# Designing a minibinder for the Eps15 EH domain

A lone tryptophan sits among aliphatic and charged side chains at the binding site of this target, an EH domain of mouse epidermal growth factor receptor substrate 15 (Eps15).

Target sequence: DKAKYDAIFDSLSPVDGFLSGDKVKPVLLNSKLPVEILGRVWELSDIDHDGKLDRDEFAVAMFLVYCALEKEPVPMSLPPALVPPSKRK

The binder is a helical miniprotein of 81 residues, starting from this sequence: SNPVSVAGLSPAEQRRAERKFDRYADATIDLIFDLARELGESPAAVRRFIARIREIARRLGLRHVFRRVLRRVLRRRAARQ

Predicted starting complex, target first:
């Protein structure tokens, strides 16, 4: 589903390849998930810790939102399998 | 990247770690306030999340950065009124 997430990313008008929190906010709100879950999604997906999401980080955020909507627990830390190849050392 | 304690870092590395945490915390705290307001969530939910960020700052030796960021975010949000 990376291609679907990338299409959503592009529709949110990224700046220099990044979405600010303001631009990601409507997607998070549309899920109707509790704020604590959405905050964790954001925290886990901002892998570069720069306060904004690039394409790969946004895909992680979307994956975690869908996991939460299916009643799967959102992890306390990002499993290595979910770290995009572009973010691995 | 993994969080790194500021103990034992060069001054330049320490400043970089502080800026990174500052940007992360600022964006995250501001977003959590926005989400809670839009979803009608209680202030308790916001306080619990902010406490998590405070604990992260404590573990990294960056409590001074956390205090500065929180004060800045609260002032900025009050000015939006």
């Amino acid at each position: 589903d990376k291609a679907k997430y990338d299409a959503i990313f592009d529709s949110l008008s990224p700046v220099d390849g990044f979405l600010s929190g303001d631009k990601v906010k409507p997607v998070l709100l549309n899920s109707k998930l509790p704020v604590e879950i959405l905050g964790r999604v954001w925290e886990l997906s901002d892998i570069d810790h720069d306060g904004k999401l690039d394409r790969d980080e946004f895909a992680v955020a979307m994956f975690l939102v869908y996991c939460a909507l299916e009643k799967e627990p959102v992890p306390m830390s990002l499993p290595p399998a979910l770290v995009p190849p572009s973010k691995r050392k | 990247s993994n969080p790194v304690s500021v103990a034992g870092l060069s001054p330049a590395e320490q400043r970089r770690a502080e800026r990174k945490f500052d940007r992360y915390a600022d964006a995250t705290i501001d977003l959590i306030f926005d989400l809670a307001r839009e979803l009608g969530e209680s202030p308790a939910a916001v306080r619990r999340f902010i406490a998590r960020i405070r604990e992260i700052a404590r573990r990294l030796g960056l409590r001074h950065v956390f205090r500065r960021v929180l004060r800045r975010v609260l002032r900025r949000r009050a000015a939006r009124q």

All structures and outcomes here are computed, and no experiment supports these judgments of interface quality. Each variant is compared with the parent sequence, meaning the best design up to that point. Residues belong to the binder unless marked as the target's.

## 1. F49R/I56R

What happens when two hydrophobic residues of helix 2 both become arginine?

Prediction: The variant scores about level with the parent sequence, which is kept. F49 lies against target G39 and R40. R49 forms a salt bridge with target E36 and hydrogen-bonds to the backbone of target G39, but brings its positive charge near target R40. Where I56 only grazes target E43, R56 hydrogen-bonds to target H49. Gains and costs may cancel.

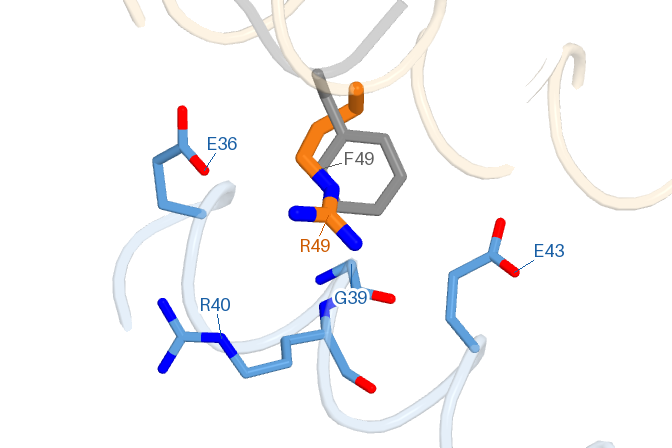
F49R, with the old side chain in gray, the new one in orange, and target E36, G39, R40 and E43 in blue. In every panel, a dashed line is a polar contact in that particular model; the description keeps to bonds found in a majority of the models.

## 2. F49R

How does F49R fare alone?

Prediction: It scores far below the parent sequence. With the phenyl ring gone from target G39 and R40, the binder cannot be placed reliably, perhaps because target R40 repels the arginine. I56R therefore appears to compensate in variant 1.

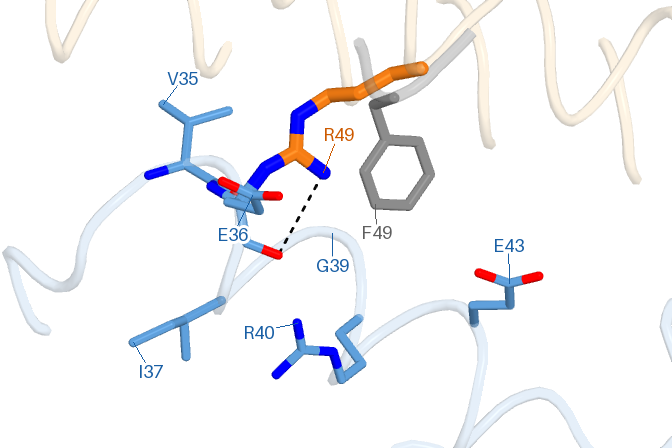
F49R beside target V35, E36, G39, R40 and E43.

## 3. F49A/R77E

What if position 49 shrinks to alanine while a charge on helix 3 is reversed?

Prediction: This pair scores above the parent sequence and replaces it. A49 gives up the ring's contacts and only brushes target V35 and E36, while position 77 has no lasting contact in either form. Elsewhere, Y24 gains target D46 and L31 gains target G21. Less bulk may let the helices settle differently, but neither mutation can be credited alone.

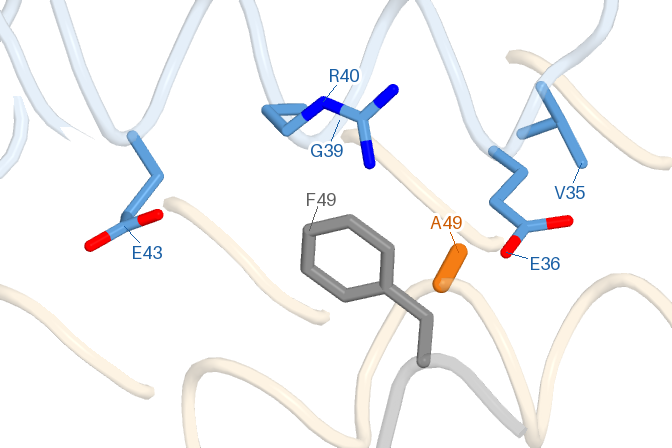
F49A beside target V35, E36, G39, R40 and E43.

## 4. A49R

How does arginine compare with the new alanine on helix 2?

Prediction: A49R scores far below the parent sequence. Light contact with target V35 and E36 gives way to an uncertain binding mode, again suggesting that a long, positive side chain is poorly suited beside target R40.

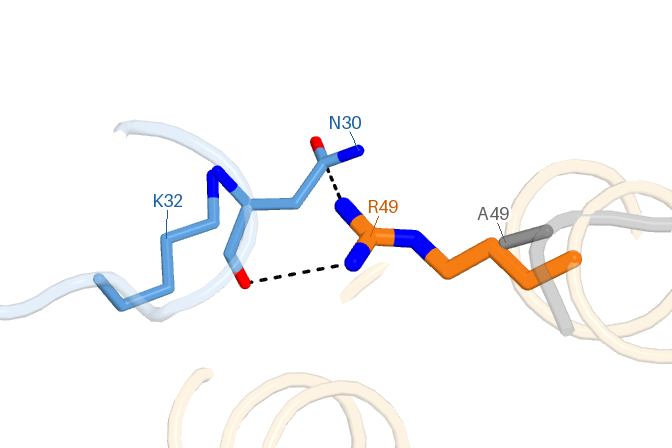
A49R, with the old binder overlaid on the new pose, near target N30 and K32.

## 5. Y24S

What follows from exchanging a helix 1 tyrosine for serine?

Prediction: The variant scores far below the parent sequence. Y24 rests against target D46 and H49, whereas the serine variant has no dependable docking position. Serine keeps a hydroxyl but probably lacks the reach and surface to cover this target loop.

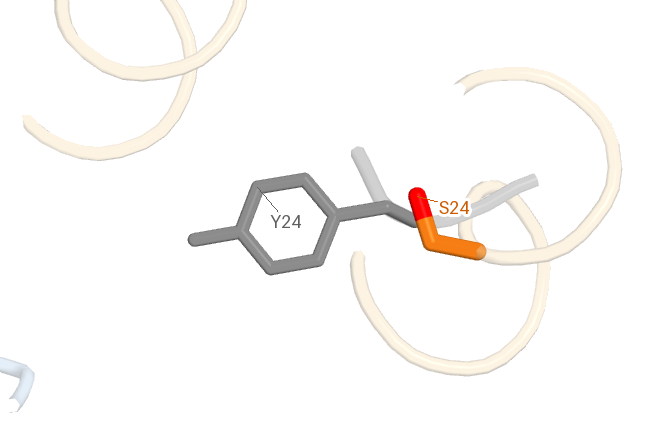
Y24S, with the old binder overlaid on the new pose and no target residue near enough to draw.

## 6. A45V

What does a modest increase in size do at position 45 of helix 2?

Prediction: Valine scores far below the parent's alanine. A45 just reaches target V35, and with V45 the complex is no longer well defined. A branched side chain may crowd this close approach, and valine is also less favorable in helices.

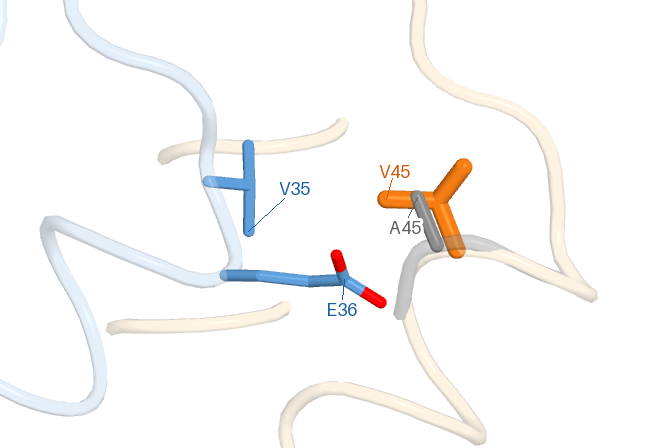
A45V beside target V35 and E36.

## 7. Y24A/I32Y

What if helix 1 loses a tyrosine at position 24 and gains one at 32?

Prediction: Together the mutations score far below the parent sequence. In the parent, Y24 meets target D46 and H49, and I32 covers target G39. The variant yields no trustworthy arrangement, and this result alone cannot separate the two effects.

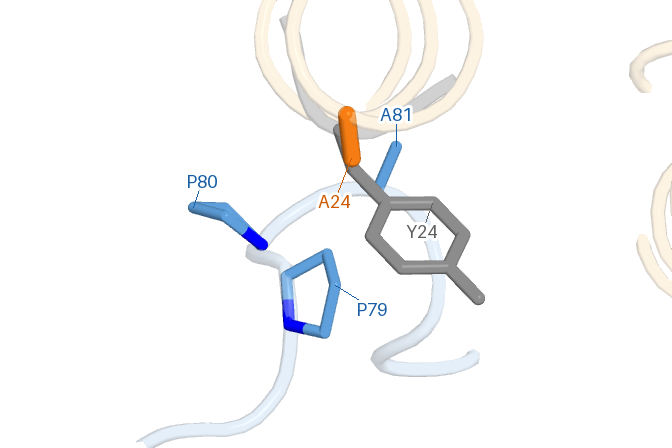
Y24A, with the old binder overlaid on the new pose, near target P79, P80 and A81.

## 8. T28F

How does phenylalanine serve in place of threonine in the middle of helix 1?

Prediction: It scores far below the parent sequence. T28 both touches and hydrogen-bonds to target W42, while the F28 variant cannot be docked with confidence. Phenylalanine lacks the hydroxyl and is probably too large for the space beside the tryptophan.

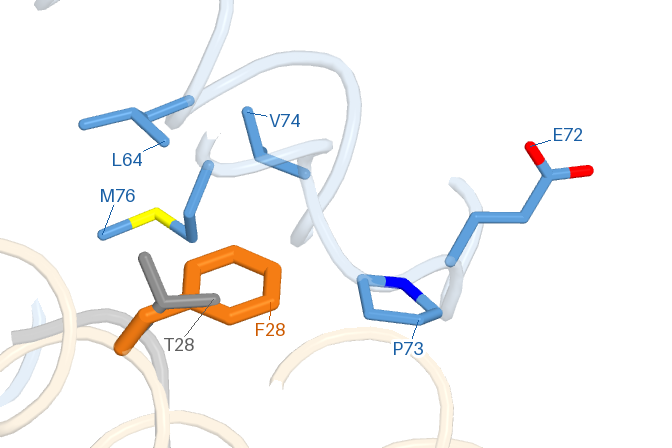
T28F, with the old binder overlaid on the new pose, near target L64, E72, P73, V74 and M76.

## 9. I32Y

What does I32Y do when Y24 stays in place?

Prediction: This variant scores far above the parent sequence and is carried forward. I32 contacts only target G39. Y32 spreads across target V35, G39 and E43, and hydrogen-bonds to target E43 and the backbone of target G39 and R40. Glycine's lack of a side chain likely leaves room for the ring and exposes backbone to the hydroxyl. The result also points to Y24A as the liability in variant 7.

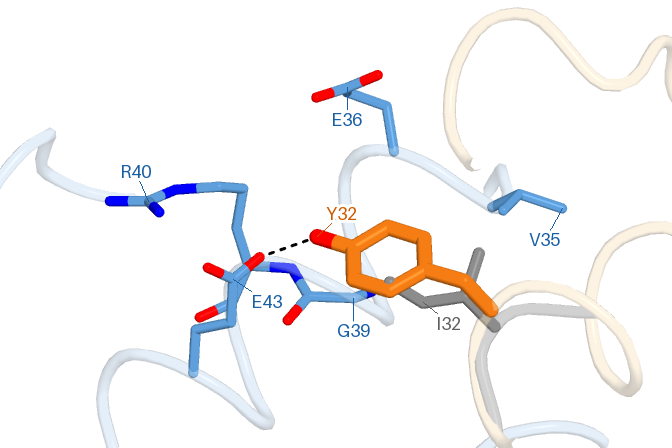
I32Y beside target V35, E36, G39, R40 and E43.

## 10. R23Y/L39F

What is the effect of two more aromatic residues on helix 1?

Prediction: The pair scores far below the parent sequence. R23 sits near the like charge of target K52, and L39 nestles against target L29 and V35. After mutation, no reliable complex emerges. Crowding by F39 is plausible, but either change could be responsible.

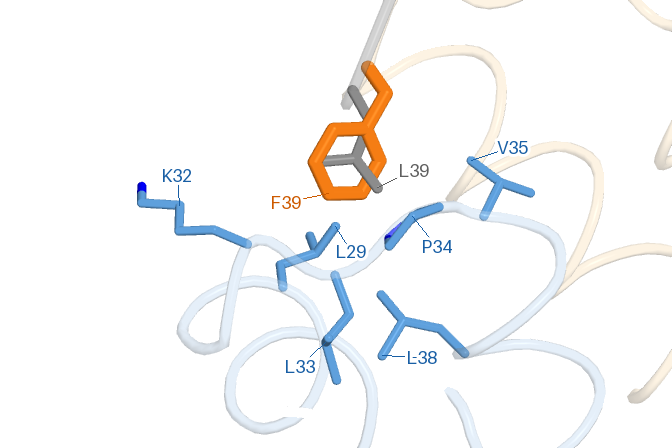
L39F beside target L29, L33, P34, V35 and L38.

## 11. A49R

How does arginine at position 49 fare with Y32 present?

Prediction: It scores far below the parent sequence. A49 now has no persistent contact, whereas R49 presses on target G39 and R40, placing two positive charges together. Y32 loses target V35 and T28 loses target E43, so repulsion and disturbed neighbors may both contribute.

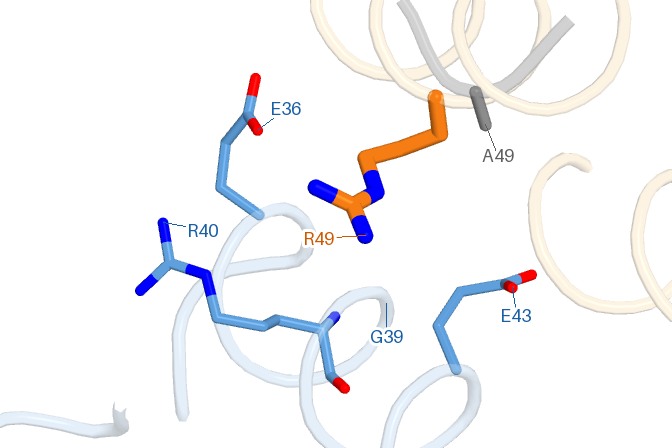
A49R beside target E36, G39, R40 and E43.

## 12. E55R/Q81S

What comes of reversing a helix 2 charge and making the last residue serine?

Prediction: The variant scores far below the parent sequence. Neither position engages the target consistently, before or after. Among several shifts elsewhere, R52 loses its salt bridge with target E36, but the contacts do not clearly explain so large a drop.

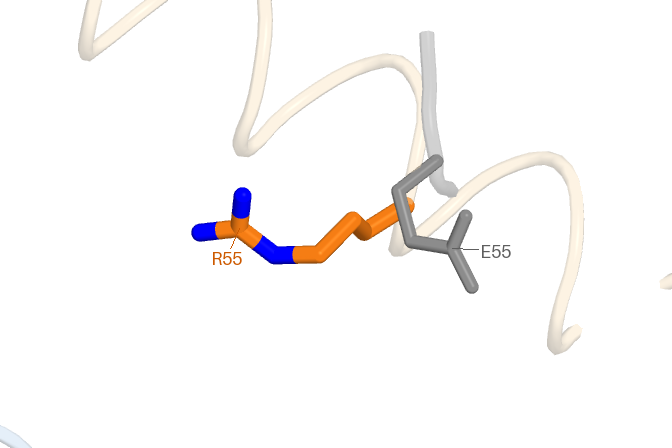
E55R, with no target residue near enough to draw.

## 13. I56R

What does I56R on helix 2 do as a single mutation?

Prediction: It scores above the parent sequence and becomes the new parent. I56 has no stable partner on the target, while the longer arginine reaches target H49. That added contact seems to outweigh Y32 losing touch with target V35, and it fits the compensation in variant 1.

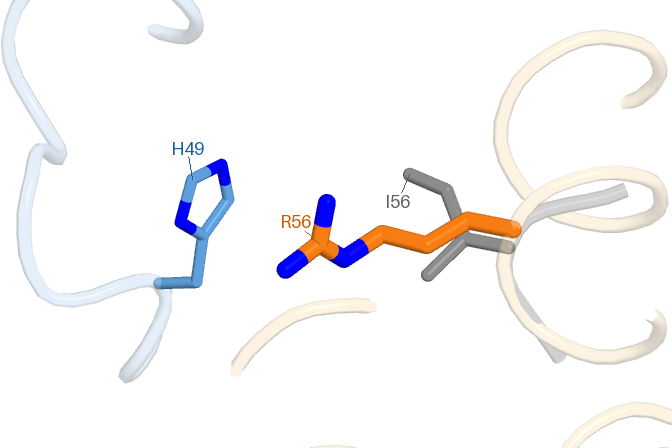
I56R beside target H49.

## 14. D30A

What happens when helix 1 gives up a negative charge?

Prediction: D30A scores on a par with the parent sequence and is not adopted. Alanine removes a like-charge pairing with target D22, but another appears between R37 and target K25. Y32 regains target V35 while K20 loses target H49, so the changes may balance.

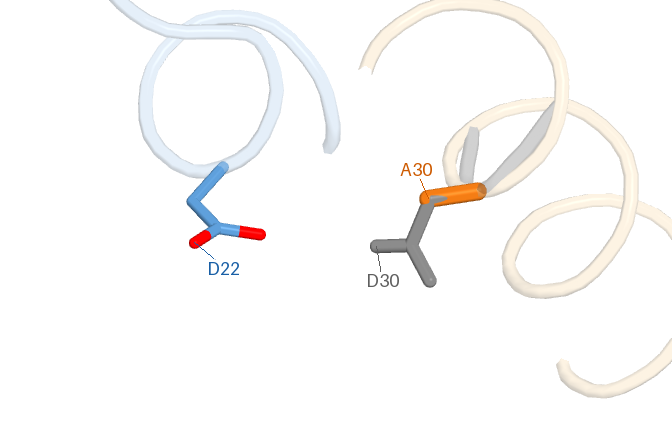
D30A beside target D22.

## 15. Y24W

How does a larger aromatic ring fare at position 24?

Prediction: Tryptophan scores about the same as tyrosine, which stays. W24 preserves the contacts with target H49 and D50 and adds target G51. A broad ring seems to be what this loop needs, with little to gain from extra area.

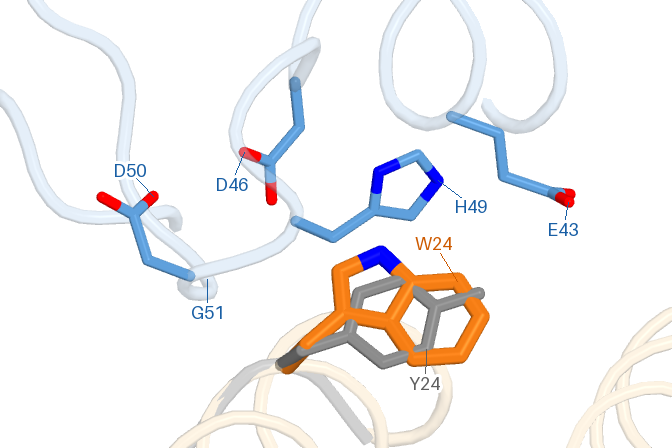
Y24W beside target E43, D46, H49, D50 and G51.

## 16. E41W

What if the glutamate in the loop after helix 1 becomes tryptophan?

Prediction: The result scores far below the parent sequence. E41 lies against target V35 and hydrogen-bonds to its backbone, while W41 holds no lasting contact. T28 also loses its packing against target W42. The glutamate probably pins this edge of the interface.

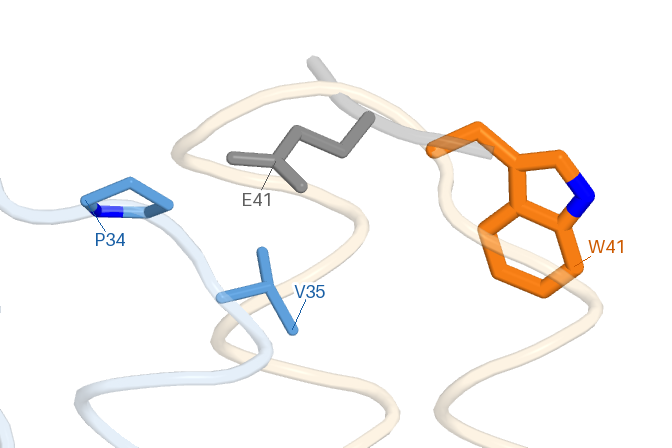
E41W beside target P34 and V35.

## 17. Y24H

How does histidine compare with tyrosine at position 24?

Prediction: It scores below the parent sequence. H24 keeps target H49 but loses target D50, and K20 and R56 each lose a contact with the same loop. The smaller, more polar ring appears to cover this surface less well than tyrosine or tryptophan.

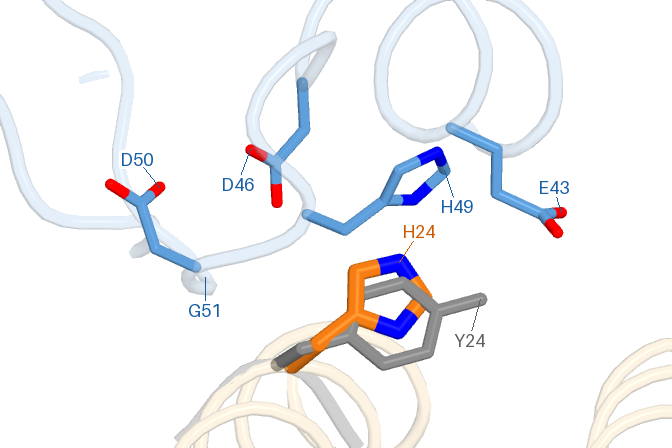
Y24H beside target E43, D46, H49, D50 and G51.

## 18. L39V

What does a shorter aliphatic side chain do at the end of helix 1?

Prediction: L39V scores roughly even with the parent sequence, which is retained. Valine keeps target V35 but no longer reaches target L29, and Y32 loses its hydrogen bonds to the target backbone. The contacts do not explain why these losses cost so little.

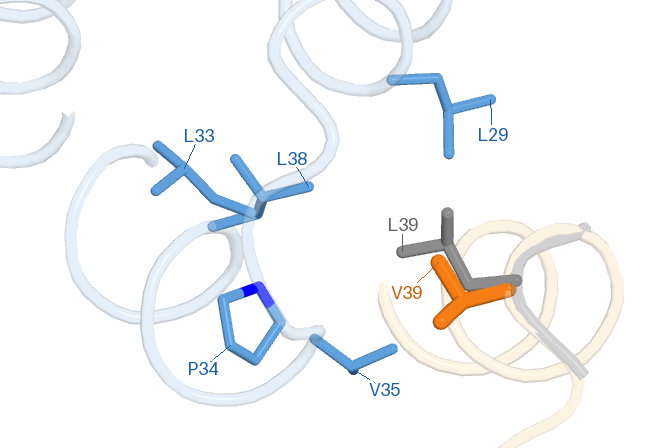
L39V beside target L29, L33, P34, V35 and L38.

## 19. A45K

What happens with lysine at position 45 of helix 2?

Prediction: The variant scores far below the parent sequence. Like A45, K45 touches target V35 and E36, and it adds a salt bridge to the latter. However, R48 loses its own bridge to target E36, and Y32 loses its bonds to the target backbone. Together with A45V, this suggests that the position needs a small side chain.

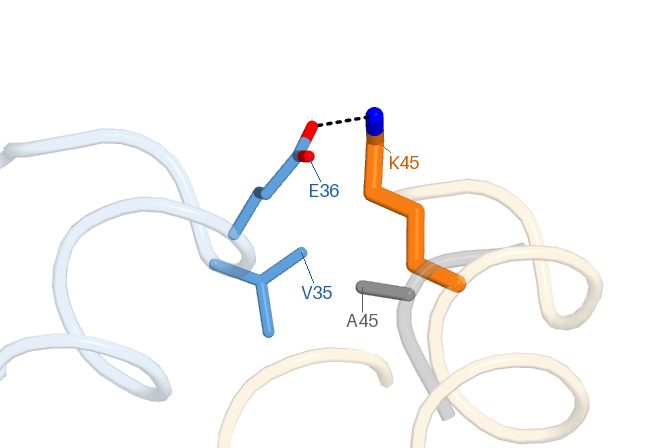
A45K beside target V35 and E36.

## What this target wants from a binder

The best design overall is variant 13, which carries I32Y/F49A/I56R/R77E. It scores far above the starting design, and its interface is predicted with confidence.

Final sequence: SNPVSVAGLSPAEQRRAERKFDRYADATIDLYFDLARELGESPAAVRRAIARIRERARRLGLRHVFRRVLRRVLRREAARQ

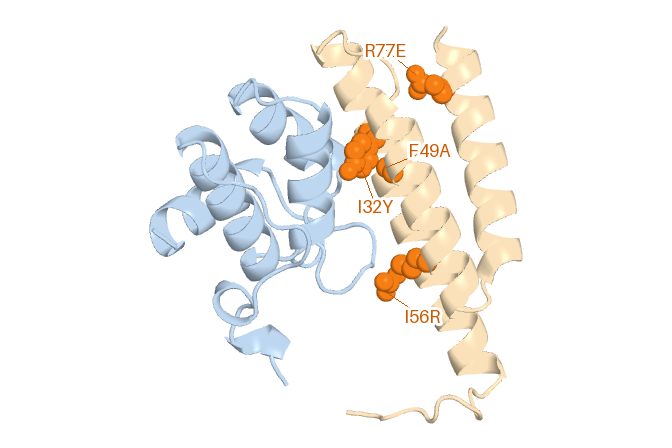
The final complex, with the target in pale blue, the binder in pale orange and the side chains that differ from the start as orange spheres.

On helix 1, the predictions favor threonine at 28 to hydrogen-bond with target W42, tyrosine at 32 to lie over target G39 and bond with target E43, and tyrosine or tryptophan at 24 against target H49 and D50. L31, L35 and an aliphatic residue at 39 cover the hydrophobic patch of target L29, V35, L38 and W42, while D34 pairs with target K25. Positions 31, 34 and 35 are never varied, so their roles rest on modelled contacts alone.

Beyond that helix, the predictions favor glutamate at 41 for the backbone of target V35, alanine at 45 and 49, and arginine at 56 to reach target H49. R48 and R52, also unvaried, supply salt bridges to the acidic patch of target E36 and E43.

They disfavor small residues at 24, a bulky ring at 28 or 41, larger side chains at 45, and arginine at 49 beside target R40. A new salt bridge does not guarantee better predicted binding, particularly when it displaces existing interactions.